The target is a bacterial hydrolase of the alpha/beta fold family, or possibly one domain of it: MISYKTVQVNGLDIFYREAGSRSNPTLLLLHGFPTSSHMLRNLMRDLAPDHHLIAPDYPGFGYASFPAPDAFGYSFESLYRVVLGFTEAVGLGRFSMYIQDYGAPIGLRLASRHPHRVQAIISQSGNAYTEGL

The starting design is a 65-residue minibinder: GKKYTLLDLIRLANKPGVYIYDADDLTEEEVQEIARLVFSHRVYVFDSKGKLIYEATPDGVKKYN

Structure prediction before any mutation:
């Protein structure tokens, strides 16, 4: 069963999908562009029996807050900061990541700057891995 | 060598590492950059058929054929 939730991060509403028990290993799912966590729904169902899965929508995507560009400087750095805040807001400790497409520069920032929190990274069809770093 | 599906790689999520799938066009230089950036994790790169093609640390890249 996939649940649909929203949490506030730095004044933004961040929609997220969650599945599986929190007693299982956590897999943070980072969607690509221009999609949303909706693209991850089938993967989440397949993995739910043995993983805790959690997938936020970035600001400007899916059902997350969509601030105007002059109100929110859209960059891989600013999206990373929202995702970092999201992990704290929903109480994640140590986690692995599945990364799609342009989610890669976001997830690799997490791994580079918070290595003790990141177990494994699985990247598929990623782009711009080290952009801006 | 063994061919890994995406689900096989996700099940490795309990072991430290960076597992990059479907990356036939990733260059050795790019793999090295990633390995230096995420220096606490070993990097494994697989082609679109799930065959391991690179393994890397900050110290260098090993190519597989």
């Amino acid at each position: 069963m996939i649940s649909y939730k929203t949490v506030q991060v730095n004044g933004l509403d961040i929609f997220y999908r969650e599945a599986g028990s929190r007693s299982n290993p956590t897999l943070l799912l980072l969607h690509g562009f221009p999609t949303s966590s909706h693209m991850l729904r089938n993967l989440m169902r397949d993995l739910a029996p043995d993983h805790h899965l959690i997938a936020p929508d970035y600001p400007g995507f899916g059902y997350a807050s969509f601030p105007a560009p002059d109100a929110f400087g859209y960059s891989f750095e600013s999206l990373y900061r929202v995702v970092l805040g999201f992990t704290e807001a929903v109480g994640l400790g140590r986690f692995s990541m599945y990364i799609q497409d342009y989610g890669a520069p976001i997830g690799l920032r997490l791994a580079s700057r918070h290595p003790h929190r990141v177990q494994a990274i699985i990247s598929q069809s990623g782009n711009a891995y080290t952009e801006g770093l | 060598g063994k061919k890994y599906t995406l689900l096989d790689l996700i099940r490795l999520a309990n072991k430290p590492g960076v597992y990059i799938y479907d990356a036939d066009d990733l260059t050795e230089e790019e793999v090295q950059e990633i390995a230096r950036l995420v220096f606490s994790h070993r990097v494994y790169v697989f082609d679109s058929k799930g065959k391991l093609i690179y393994e890397a640390t900050p110290d260098g890249v090993k190519k597989y054929n």

The site centers on a target strand that includes I121, I122 and S123, which pairs with the binder's first strand. On one side, the binder's first helix meets target L43, L47 and Y98. On the other, its second helix meets target L108, S112, Y129 and L133.

All structures and binding effects here are model predictions, not experimental findings. Each variant is compared with the parent sequence, meaning the best design up to that point.

## L6F

Would the L6F variant bind the target better or worse than the parent sequence? Neither, as predicted binding is about the same. In the binder's first helix, L6 rests against target Y98 and Q124. Phenylalanine keeps Y98 and trades Q124 for L43, while binder L7 and I10 lose their contacts with target L47 and L43, respectively. The ring seems to redistribute hydrophobic packing without improving it, and L6 stays.

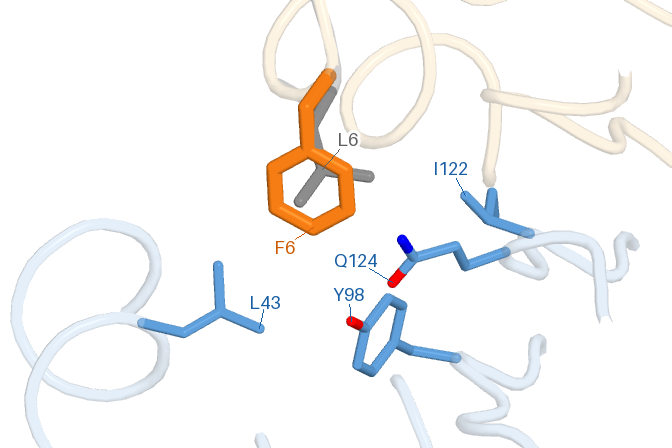
L6F near target L43, Y98, I122 and Q124, with the old side chain gray, the new one orange and target residues blue. These views use one predicted model apiece and draw its polar contacts as dashes; some don't hold up in repeat predictions, and the text doesn't count them.

## I20R

Suppose someone claims that I20R makes a better binder. Do you agree? The prediction disagrees, rating it far worse. I20, on the binder's pairing strand, lies against target Y129, and with arginine the model cannot place the binder reliably. There are no new contacts to trust, but a long, charged side chain probably suits this aromatic surface poorly. I20 is kept.

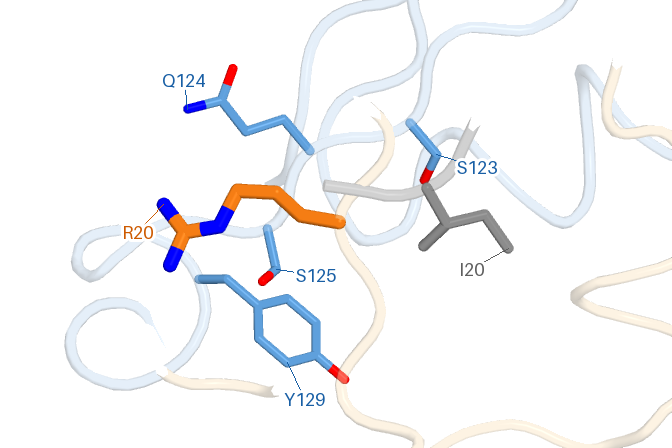
I20R with target S123, Q124, S125 and Y129.

## I34Q

Is the I34Q variant a weaker or stronger partner for the target? Weaker, the model suggests. From the binder's second helix, I34 also presses on target Y129, whereas glutamine only grazes target L108. Binder I20 loses Y129 too, and binder Y21 and L37 lose packing on target Q124 and S112. A polar amide appears to loosen the hydrophobic cluster around Y129, so I34 remains.

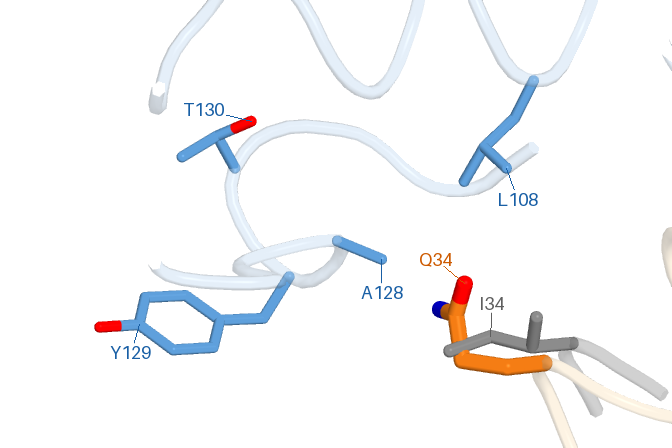
I34Q with target L108, Y129 and T130.

## Y21R

Compare the Y21R variant with the parent sequence: which binds more tightly? The variant is predicted to. On the pairing strand, Y21 makes a backbone hydrogen bond with target S123 and leans on Q124. Arginine keeps both, adds packing on target I122 and hydrogen-bonds to Q124, as binder D22 now does too. Its long stem and polar tip plausibly suit this mixed surface, outweighing packing lost by binder L7 and I10. Y21R enters the parent sequence.

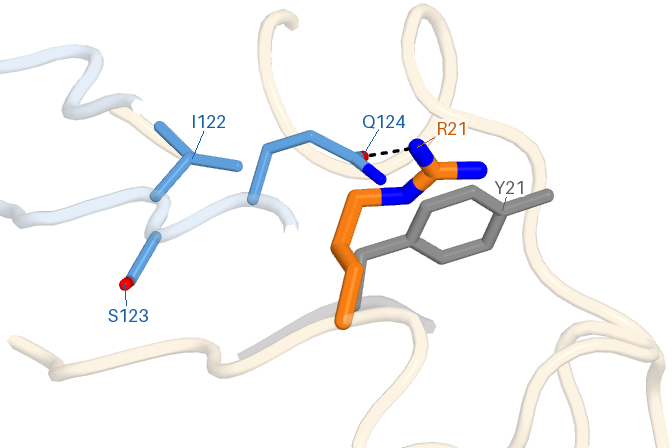
Y21R with target I122, S123 and Q124.

## V38P

Would V38P be a gain or a loss for binding? A predicted loss. Just past the binder's second helix, V38 lightly touches target L108, A111 and S112. Proline only brushes target P115, and the binder shifts position. Despite some new packing, binder A13 and A17's predecessor in the strand pairing are not both held: A13 loses its backbone hydrogen bond to target S96, and G17 loses its bond with target I121. Proline's rigid ring and missing amide hydrogen may distort the loop. V38 stays.

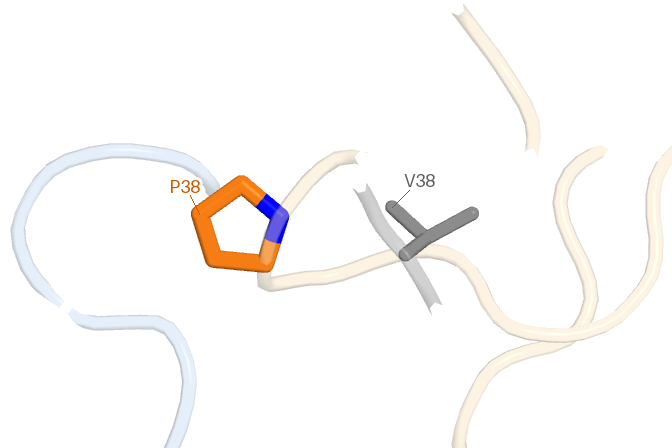
V38P, with the old binder laid onto the new pose and no target residue close enough to draw.

## D22E

Would the D22E variant bind better or worse than the parent sequence? The model finds little difference. In the loop after the pairing strand, binder D22 hydrogen-bonds to target Q124. Glutamate keeps that bond and also packs against Q124, with a few contacts gained elsewhere. Either acid apparently serves, and D22 is retained.

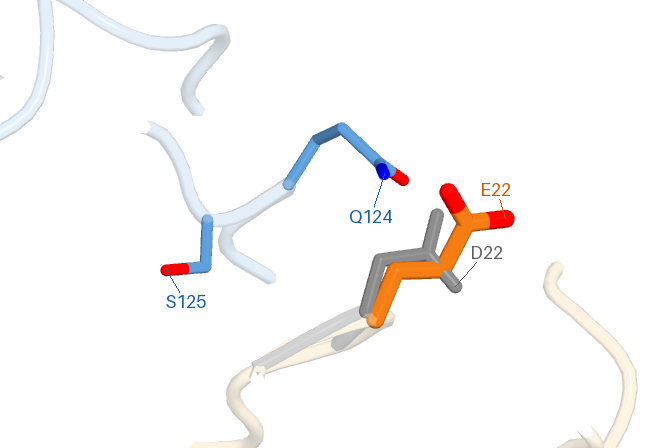
D22E with target Q124 and S125.

## L37W

Would you agree that L37W improves on the parent sequence? The prediction does not, rating them about equal. At the end of the binder's second helix, L37 contacts target S112 and L133 and makes a backbone hydrogen bond to S112. Tryptophan preserves all this and reaches target L108. There seems to be room for the larger side chain but no reward for it, so L37 stays.

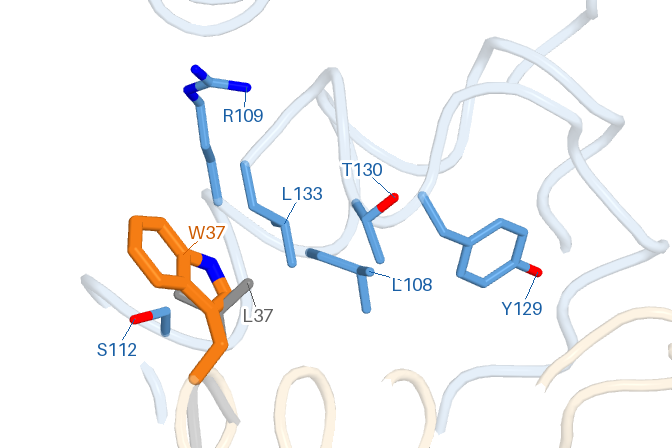
L37W with target L108, S112 and L133.

## R21Q

Does R21Q make a weaker or stronger partner for the target? Weaker, by prediction. Glutamine keeps the packing and hydrogen bond with target Q124, and its backbone pairs with target S125 as well as S123. However, it lacks arginine's contact with target I122. The shorter reach or lost positive charge may be responsible, since the Q124 bond alone evidently falls short. R21 is kept.

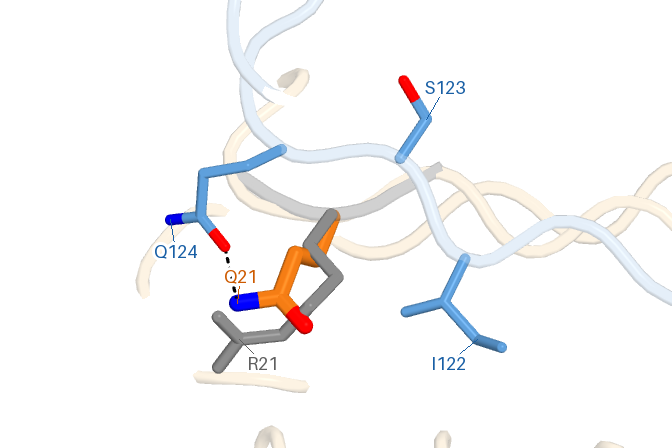
R21Q with target I122, S123 and Q124.

## L7Q/S40E

Which binds more tightly, the L7Q/S40E variant or the parent sequence? The model favors the variant. In the first helix, binder position 7 only skims target L47, whether leucine or glutamine. In the loop after the second helix, S40 scarcely reaches target P115, while the longer glutamate settles against it. Binder E30 gains a hydrogen bond to target T130, and binder R21 a backbone bond with S125, though binder Y19 leaves target I122. Neither replacement can be credited separately, and both are carried forward.

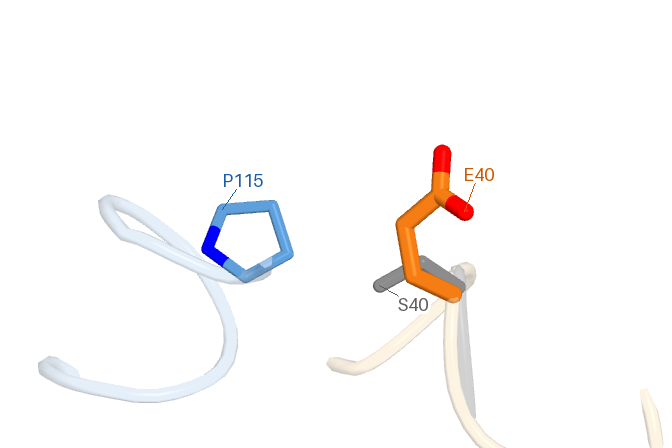
The S40E replacement with target P115.

## I10F/V18Y

Would I10F/V18Y be a gain or a loss? A large loss, according to the model. In the first helix, binder I10 contacts target L47, and phenylalanine extends this to target L27, L43, Y98 and I122. On the pairing strand, V18 contacts target I121, and tyrosine adds target L108 and S123, hydrogen-bonding to the latter.

Yet binder L6 leaves target Y98, and the hydrogen bonds from binder E30 and L37 to target T130 and S112 vanish. The added bulk may disturb how both helices sit, although the blame cannot be assigned to either ring. The parent sequence stands.

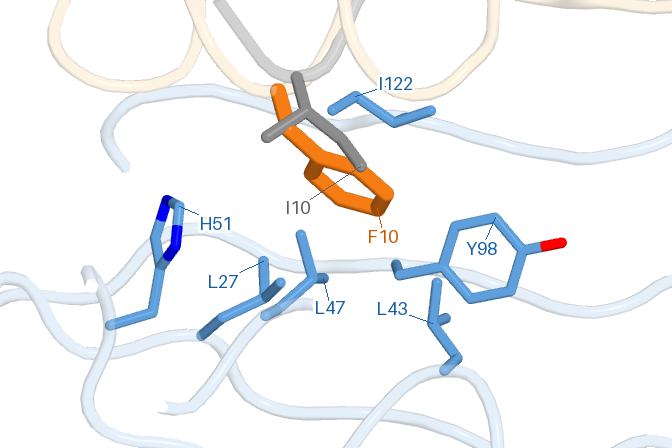
The I10F replacement with target L27, L43, L47, Y98 and I122.

## Y19N

Would the Y19N variant bind better or worse? Far worse, in the prediction. Binder Y19 sits mid-strand, making backbone hydrogen bonds with target I121 and S123. Asparagine could in principle make them too, so these contacts do not explain why the model finds no dependable binding position. Asparagine favors strands less than tyrosine does, and losing the ring may also weaken the binder's own packing. Y19 stays.

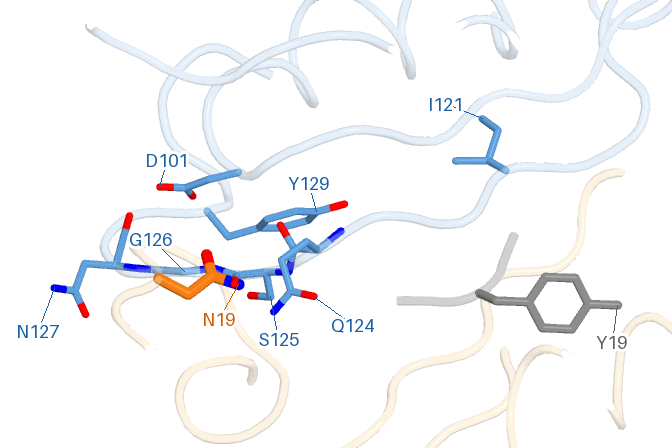
Y19N laid onto the earlier design's pose, with target I121, Q124, S125 and Y129.

## R21Y/E40D

If someone calls R21Y/E40D a better binder, should you agree? Not on the prediction, which is far worse. Tyrosine at binder position 21 still rests on target Q124 and pairs with S123, but loses the hydrogen bonds to Q124 and S125. Aspartate at position 40 keeps glutamate's contact with target P115. The bond from binder E30 to target T130 also disappears. The lost hydrogen bonds are a plausible cause, though this variant cannot separate the two replacements. Neither is adopted.

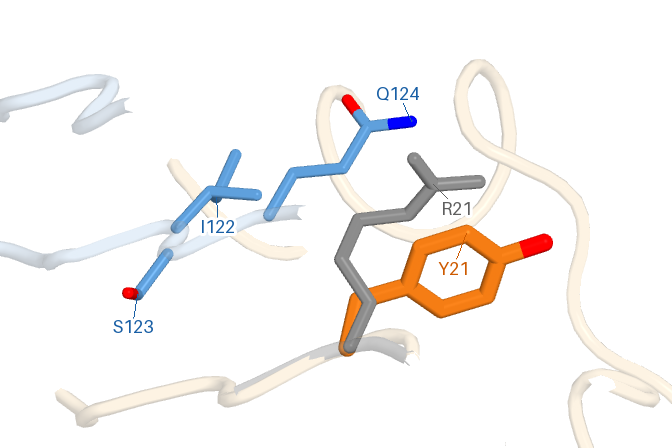
The R21Y replacement with target I122, S123 and Q124.

## G17A

Is the G17A variant a weaker or stronger partner? Stronger, the prediction says. At the start of the binder's pairing strand, glycine and alanine make the same backbone hydrogen bonds with target Q119 and I121. Binder Y19 regains target I122, while binder A13 loses its bond to target S96. This exchange hardly explains the gain, but alanine is less flexible than glycine and may steady the strand. G17A joins the parent sequence.

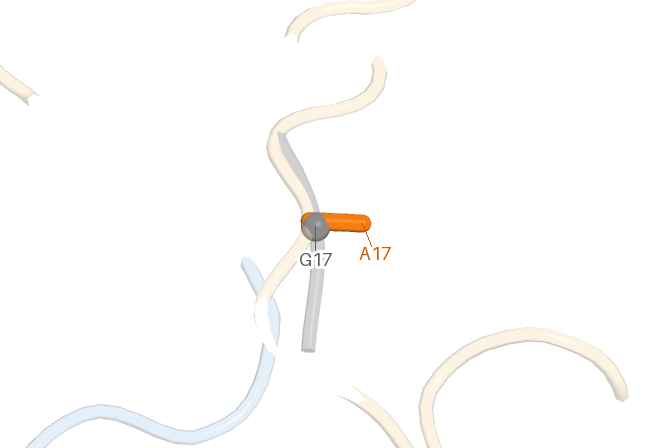
G17A, with no target residue close enough to draw.

## L6Q

Between the L6Q variant and the parent sequence, which binds more tightly? The parent sequence, by a wide predicted margin. Like leucine, glutamine lies against target Y98, and it even adds a hydrogen bond there, while binder E30 loses its bond to target T130. Since phenylalanine is tolerated here, the position seems to need a hydrophobic side chain. One hydrogen bond may not repay the cost of shielding an amide from water. L6 is kept.

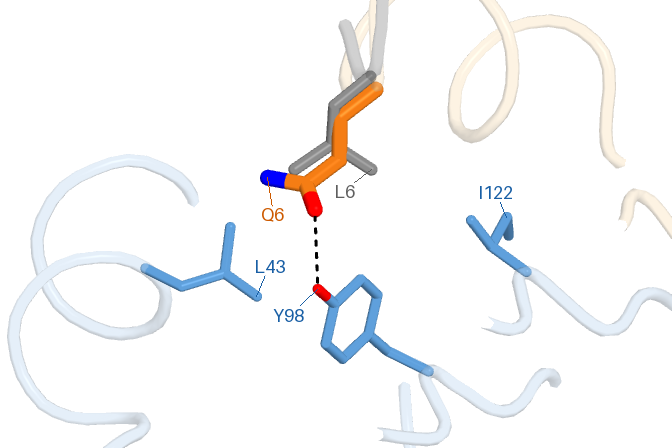
L6Q with target L43, Y98 and I122.

## R21Y

Would R21Y on its own be a gain or a loss? A loss, the model predicts. Tyrosine keeps the backbone pairing with target S123 and S125, packs on Y98, I122, S123 and Q124, and hydrogen-bonds to Y98. It lacks arginine's hydrogen bond to Q124, however. Given that glutamine also falls short, arginine's advantage may lie in combining reach, charge and that bond. The result suggests that R21Y contributes to the R21Y/E40D loss as well. R21 stays.

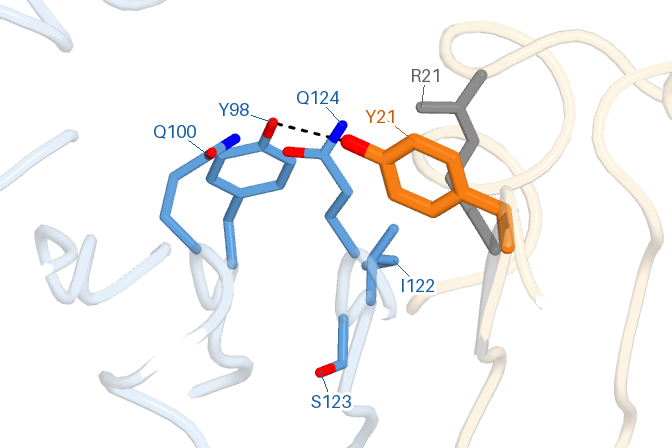
R21Y with target Y98, I122, S123 and Q124.

## L9M/I10M

Would the L9M/I10M variant bind better or worse than the parent sequence? Its predicted binding is far worse. In the binder's first helix, position 9 contacts target I122 as either leucine or methionine. Position 10 trades target L47 and I122 for target L27 and H51. Across the interface, binder E30 and I34 both lose target T130. Flexible methionines may seat the helix less well than the branched originals, but their separate effects are unknown. Neither is kept.

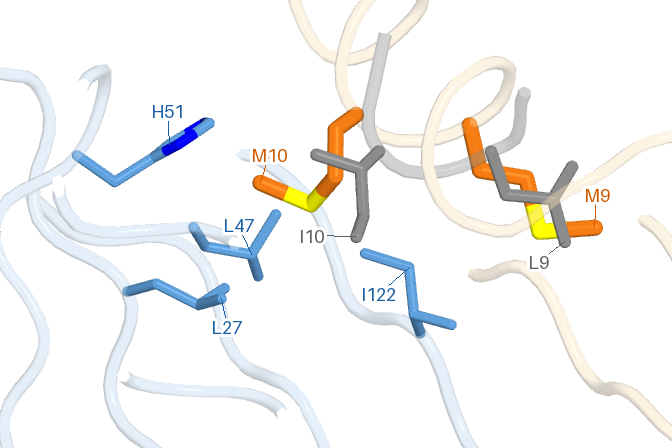
L9M/I10M with target L27, L47, H51 and I122.

## What the target favors

The best design overall carries L7Q/G17A/Y21R/S40E. It is predicted to bind far better than the starting design, with a confidently modelled interface.

Its sequence is: GKKYTLQDLIRLANKPAVYIRDADDLTEEEVQEIARLVFEHRVYVFDSKGKLIYEATPDGVKKYN

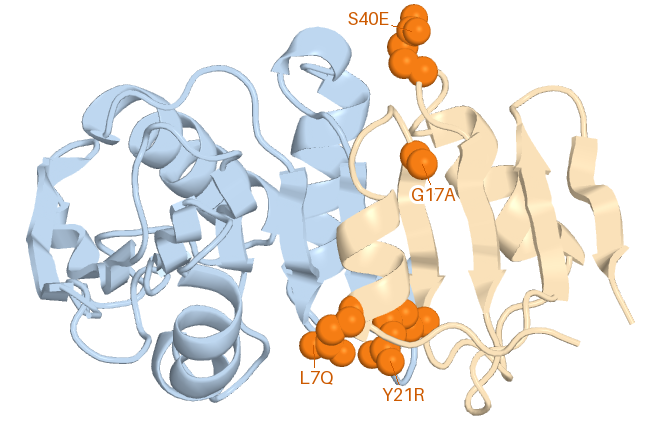
The final complex, with the target pale blue, the binder pale orange and side chains that differ from the start as orange spheres.

The predictions favor a binder strand, positions 17 to 21, whose backbone pairs with target Q119, I121, S123 and S125. They prefer alanine to glycine at 17, tyrosine to asparagine at 19, and arginine to glutamine or tyrosine at 21. Either acid at 22 can hydrogen-bond to target Q124.

Around that strand, the model favors hydrophobic side chains: leucine or phenylalanine at binder position 6 against target Y98, isoleucines at 20 and 34 against target Y129, and leucine or tryptophan at 37 against target S112 and L133. Binder L9, I10 and V18 cover target I122, L47 and I121, and neither double replacement involving them helps. At the edges, binder Q7 and E40 are favored as a pair, E30 bonds to target T130, and H41 bonds to the backbone of target V118 and Q119.

The predictions argue against polar or charged replacements at binder positions 6, 20 and 34, against proline at 38, and against adding bulk merely to make more contacts.